# Mutational analysis of a nanobody designed against a threonyl-tRNA synthetase editing domain

The target is a bacterial threonyl-tRNA synthetase editing domain-containing protein.

Target sequence: MKLLMFYAHDFWYRTHERVLETVPDVPSEETHREIAVIFYHAEETDRDREDKVAVKWVKNAKWLARKFGTQRILLHSFNHLASTKAPADVARRLAAVVRDRLERTGFTVSETPFGYQNEWKIHVSGDSLAKVFKEI

Starting nanobody, numbered sequentially along the chain: QVKLEESGGGLVQAGGSLRLSCAASGSIDDDFDVGWFRQAPGKEREFVADIFWGNGNAYYADSVKGRFTIYRDNYKNTVYLQMNSLKPEDTAVYYCNADDYRNFPDYWGQGTQVTVSS

All structures and effects on binding described here are computed, and should be read as plausible estimates rather than measurements.

## F52L and D100P

The first variant shortens the binder's Phe52, which lies in CDR2 against target Arg66 and Lys67, and puts proline at CDR3 Asp100, whose backbone hydrogen-bonds to target Lys59. The predicted effect is strongly negative, and the starting design remains the parent sequence. No reliable binding mode emerges. Lost aromatic surface or a constrained loop could be responsible, but the two mutations cannot be separated.

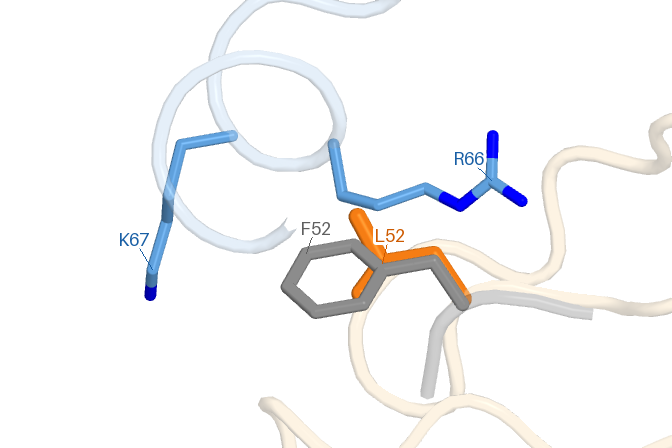
F52L overlaid on the parent's pose, with the old side chain gray, the new one orange, and target Arg66 and Lys67 blue. The close-ups each come from a single predicted structure, whose polar contacts are dashed; a bond that most other predictions lack is treated as absent in the text.

## Y101K

Tyr101 in CDR3, here changed to lysine, rests against target Lys59, Lys62, Trp63 and Arg66. This variant is a far poorer predicted binder and is discarded. It cannot be placed with confidence, probably because a broad ring gives way to a positive charge among basic target residues.

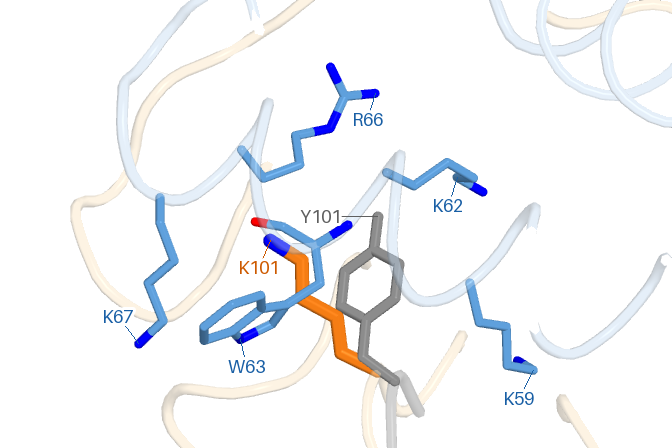
Y101K overlaid on the parent's pose, with target Lys59, Lys62, Trp63, Arg66 and Lys67.

## D29S

Serine replaces Asp29, a CDR1 residue without a persistent target contact. The mutation is predicted to weaken binding and is not kept. Ser29 makes no lasting contact either, so direct interactions do not explain the loss.

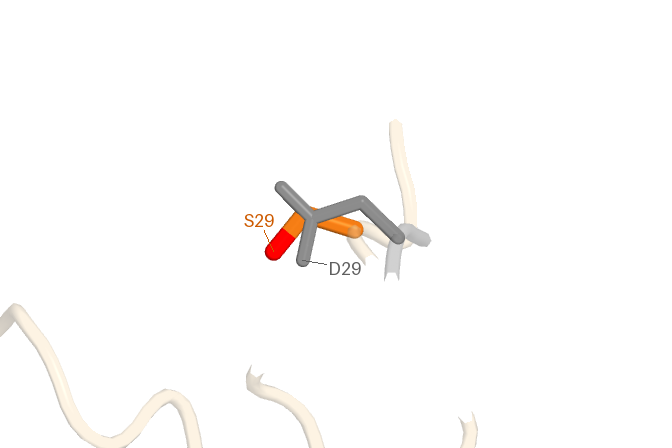
D29S, with no target residue near enough to show.

## N103D

Asn103 in CDR3 hydrogen-bonds to target Lys59 through its backbone, and is changed to the similarly shaped aspartate. The calculation strongly disfavors this variant, so asparagine stays. No dependable complex is found. Although the target site is basic, another carboxylate near the binder's own Asp99, Asp100 and Asp106 may disturb the loop.

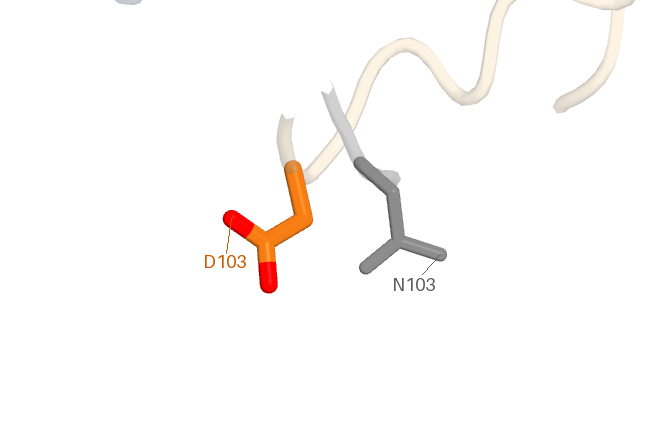
N103D, with no target residue within drawing distance.

## F52W

This mutation enlarges the ring of binder Phe52, which contacts target Arg66 and Lys67. It is predicted to be highly deleterious, and the parent sequence is unchanged. The binder's placement becomes uncertain, suggesting that an indole fits this site less readily than a phenyl ring.

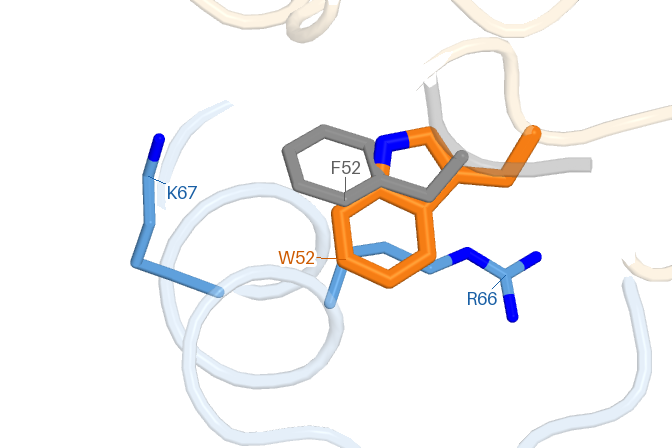
F52W beside target Arg66 and Lys67.

## D100R and F104Y

Two CDR3 residues change together. Asp100, whose backbone bonds to target Lys59, becomes arginine, while Phe104, which covers target Val55, Lys56 and Lys59, becomes tyrosine. The result is a poorer predicted binder and is set aside. The nanobody binds differently in the model, with the Arg100 backbone bonding to target Lys56 and Tyr104 only grazing target Phe133 and Lys134. Charge reversal beside a lysine-rich helix is a plausible cause, although the added hydroxyl may contribute.

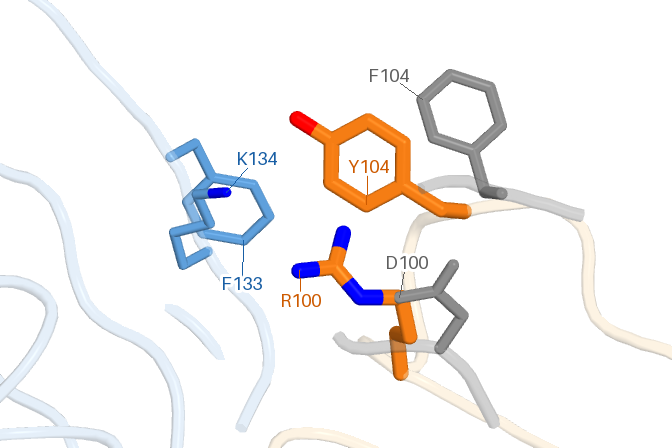
F104Y and D100R, with the parent overlaid on the variant's pose and target Phe133 and Lys134 shown.

## Y59N and F104I

The binder's Tyr59 in CDR2, which leans on target Arg66 and Gln71, becomes asparagine. Its Phe104, over target Val55, Lys56 and Lys59, becomes isoleucine. The pair is predicted to strengthen binding, and this variant becomes the parent sequence.

Asn59 touches target Gln71 and Gly106, and hydrogen-bonds to Gln71 and the Thr105 backbone. Ile104 keeps the partners of the ring it replaces. Elsewhere, binder Asn57 gains a backbone hydrogen bond to target Arg66, while binder Asp99 loses its salt bridge to target Lys62. A short amide seems suited to the polar groups here, and an aliphatic side chain apparently suffices against the helix, but neither mutation can be credited alone.

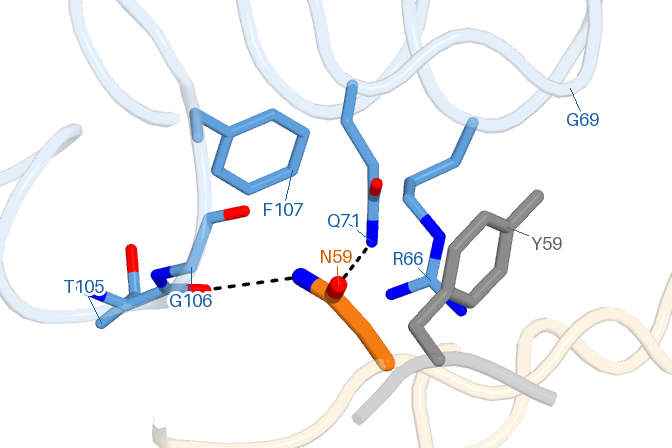
Y59N among target Arg66, Gly69, Gln71, Thr105, Gly106 and Phe107.

## N103Y

Tyrosine is introduced at binder Asn103, whose main chain bonds to target Lys59. The change is predicted to be neutral and is not carried forward. Tyr103 preserves the bond, although binder Asp31 loses its packing against target Trp63. A backbone contact presumably allows some freedom of side chain, though evidently not enough for aspartate in the earlier parent sequence.

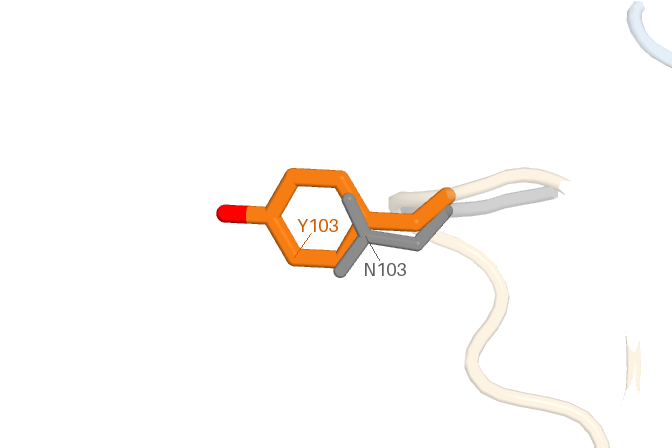
N103Y, with no target residue close enough to appear.

## D33Y

Asp33 in CDR1 lies against target Arg66 and forms a salt bridge with it. Replacing it with tyrosine has a strongly negative predicted effect, and the variant is dropped. No well-defined complex results. The mutation removes a charge partner for the arginine and probably crowds the space around it.

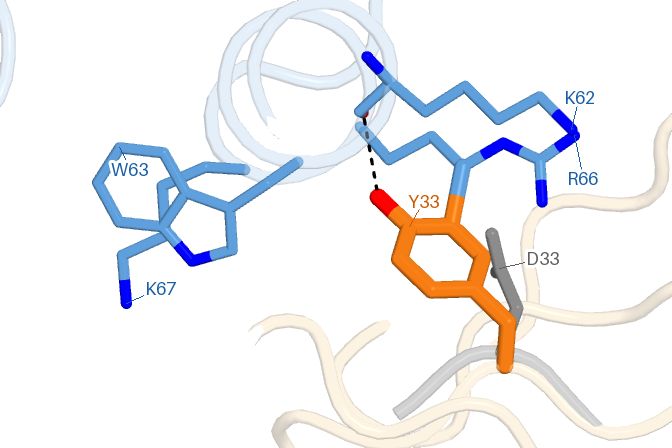
D33Y with target Lys62, Trp63, Arg66 and Lys67.

## V34I

Val34 in CDR1, which has no consistent target contact, is lengthened to isoleucine. The calculation favors this mutation, and it joins the parent sequence. Ile34 does not engage the target either, and neighboring Asp33 stops packing against target Arg66 while keeping the salt bridge. The contacts do not account for the gain, which might arise from packing within the nanobody.

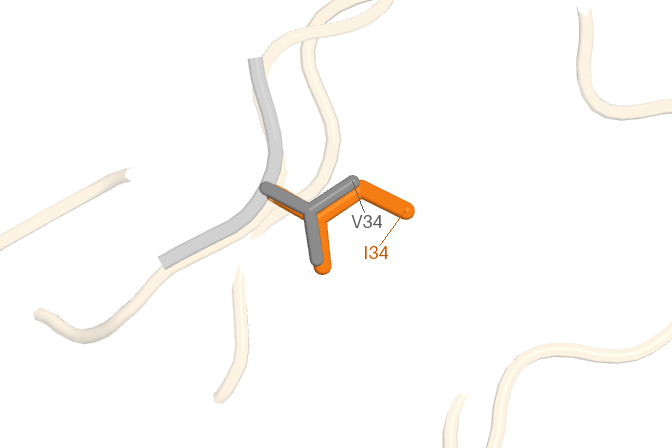
V34I, with no target residue near enough to draw.

## D33H

Binder Asp33, now salt-bridged to both target Lys62 and Arg66, is mutated to histidine. This is predicted to weaken binding greatly, and the parent sequence stands. The nanobody adopts another orientation, in which His33 meets target Trp63 and forms neither bridge. As with tyrosine, a ring seems a poor fit beside these basic side chains.

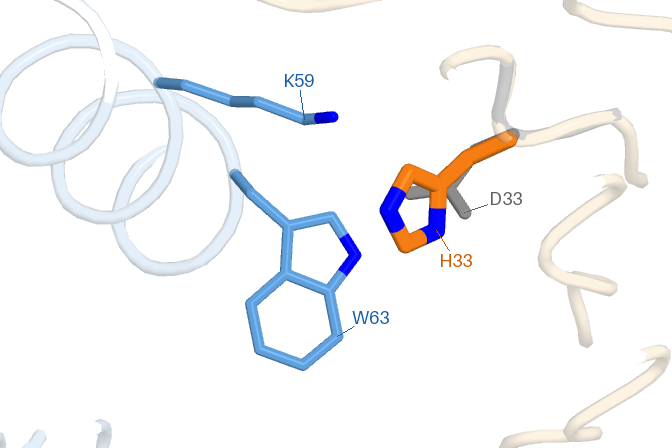
D33H, with the parent overlaid on the variant's pose and target Lys59 and Trp63 shown.

## Y101D

Aspartate replaces binder Tyr101, which in this parent sequence spans target Lys59, Lys62 and Trp63. The variant is strongly disfavored by the calculation and is not retained. Asp101 touches only Trp63. Binder Asp33 gains packing against target Lys62 and Arg66, and binder Asp50 a salt bridge to Lys62, but these do not compensate. Since both lysine and aspartate fare badly, the position probably depends on the ring's broad surface.

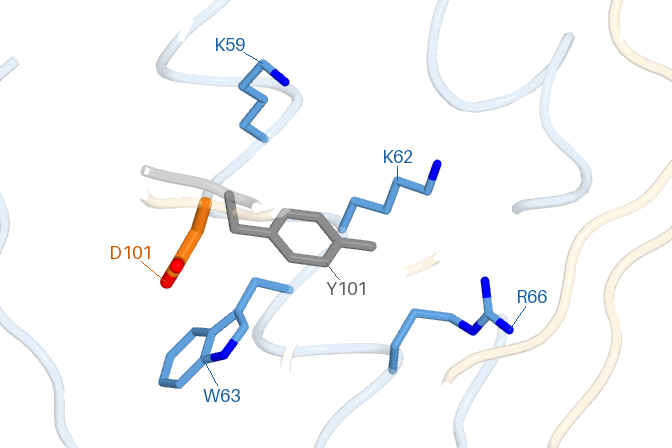
Y101D with target Lys59, Lys62, Trp63 and Arg66.

## D33S and D99E

Binder Asp33, paired with target Lys62 and Arg66, becomes serine, while CDR3 Asp99, paired with target Lys59, becomes glutamate. The predicted effect is positive, and both mutations enter the parent sequence.

Ser33 hydrogen-bonds to Arg66, Glu99 forms salt bridges with both Lys59 and Lys62, and the backbone of binder Asp100 regains its bond to Lys59. The longer acid appears to take over Lys62, while serine keeps a polar link to Arg66 without the bulk of tyrosine or histidine. This division of labor is an inference, as neither mutation is examined alone.

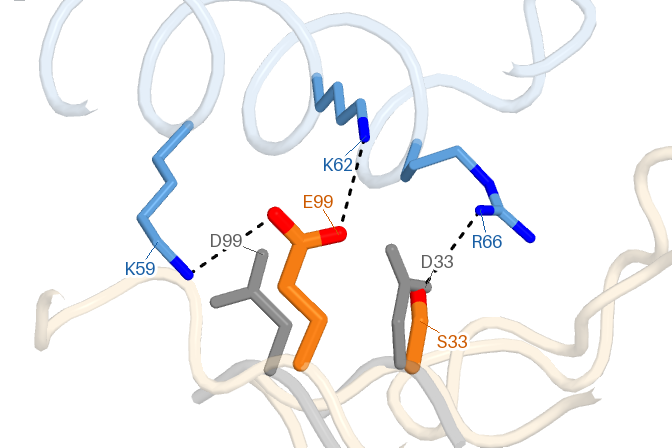
D99E and D33S with target Lys59, Lys62 and Arg66.

## D31F

Asp31 in CDR1 touches and hydrogen-bonds to target Trp63, and forms a salt bridge with target Lys67. With phenylalanine in its place, predicted binding is essentially unchanged, and aspartate is kept. Phe31 only packs against Trp63, which binder Phe52 now also reaches. Added nonpolar contact may offset the lost polar interactions.

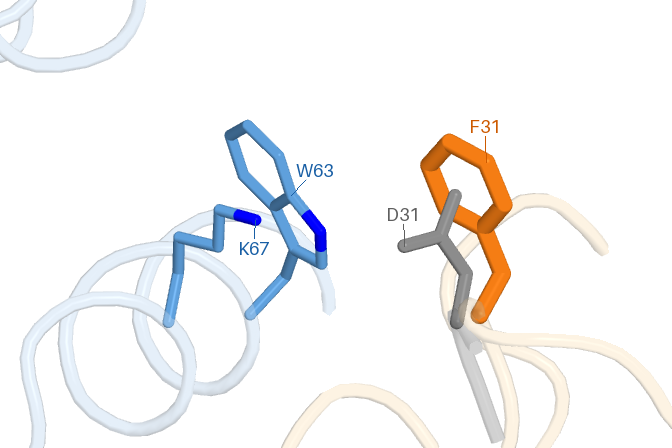
D31F beside target Trp63 and Lys67.

## F52Q and Y101K

Glutamine replaces binder Phe52, which lies along target Arg66 and Lys67, and lysine replaces binder Tyr101, which covers target Lys59, Lys62 and Trp63. The combination is predicted to be severely deleterious and is rejected. No trustworthy arrangement of the two proteins is found. Y101K alone is already very damaging in the starting design, so the contribution of F52Q is unknown.

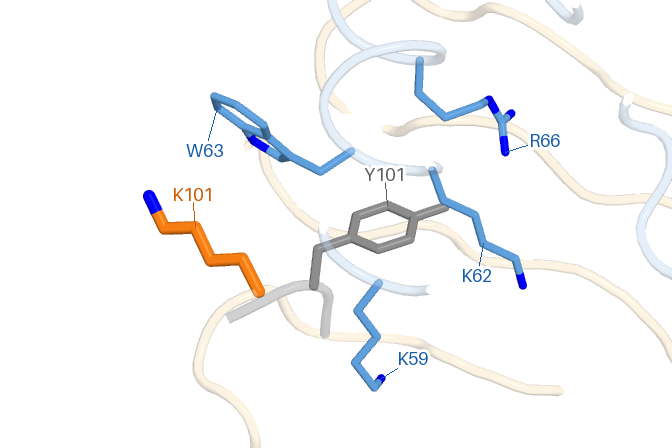
Y101K overlaid on the parent's pose, with target Lys59, Lys62, Trp63 and Arg66.

## D31L and D100E

Binder Asp31, the partner of target Trp63 and Lys67, becomes leucine, and binder Asp100, whose backbone bonds to target Lys59, becomes glutamate. The variant is a much poorer predicted binder and is not adopted. Its position on the target is unresolved, so contacts offer no explanation. Leucine may lack the compensating surface of phenylalanine, or glutamate may disturb CDR3.

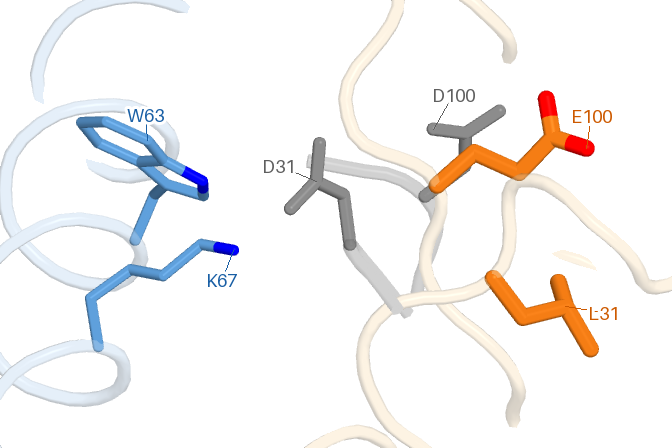
D31L and D100E overlaid on the parent's pose, with target Trp63 and Lys67.

## F52W in the current parent sequence

Tryptophan again replaces binder Phe52, which still contacts target Arg66 and Lys67. The mutation is predicted to weaken binding, though less severely than before, and phenylalanine stays. Trp52 keeps both partners, but binder Ser33 loses its hydrogen bond to Arg66, and binder Tyr101 exchanges contact with target Lys59 for Arg66. The larger ring seems to be accommodated at its neighbors' expense.

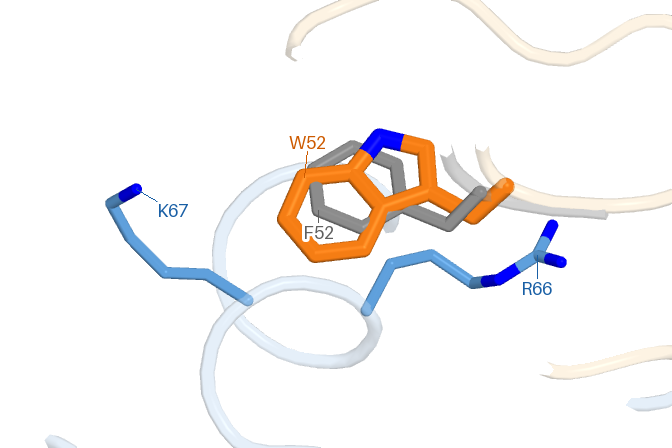
F52W with target Arg66 and Lys67.

## The resulting design and the target's preferences

The best design combines D33S, V34I, Y59N, D99E and F104I. It is a far better predicted binder than the starting nanobody, and its interface is modelled with confidence.

Final sequence: QVKLEESGGGLVQAGGSLRLSCAASGSIDDDFSIGWFRQAPGKEREFVADIFWGNGNANYADSVKGRFTIYRDNYKNTVYLQMNSLKPEDTAVYYCNAEDYRNIPDYWGQGTQVTVSS

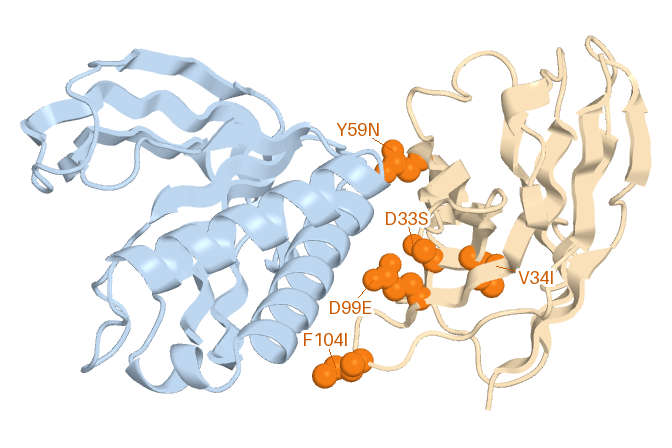
The final complex, with the target pale blue, the binder pale orange and the mutated side chains as orange spheres.

The predictions favor a binder that meets the target's basic helix with both acidic and aromatic side chains. Binder Glu99 pairs with target Lys59 and Lys62, Asp106 with Lys59, Asp50 with Arg66, and Asp31 with Lys67, although phenylalanine serves about equally at position 31. Tyr101 covers target Lys59, Lys62 and Trp63, and Phe52 covers target Arg66 and Lys67, probably exploiting the long hydrocarbon stems of the basic residues.

Around this core, the predictions favor small polar residues. Binder Ser33, accompanied by Glu99, bonds to target Arg66, as do Asn55 and Asn57, while Asn59 bonds to the backbone of target Thr105 and Gly106. Nonpolar contact comes from binder Ile104, against target Lys52, Val55 and Lys56, and from framework Phe47, against Thr105. The binder's backbone at positions 100 and 103 also holds target Lys59, so the shape of CDR3 is likely worth preserving. Away from direct contact, binder Ile34 and Asp29 are preferred to valine and serine, respectively.

The predictions disfavor lysine or aspartate at binder position 101, rings at 33, tryptophan at 52 and aspartate at 103. Every variant altering Asp100 also fares worse, although each carries a second mutation. Negative charge alone is therefore not enough: it appears to suit this target where it reaches a basic side chain without sacrificing aromatic packing or loop geometry.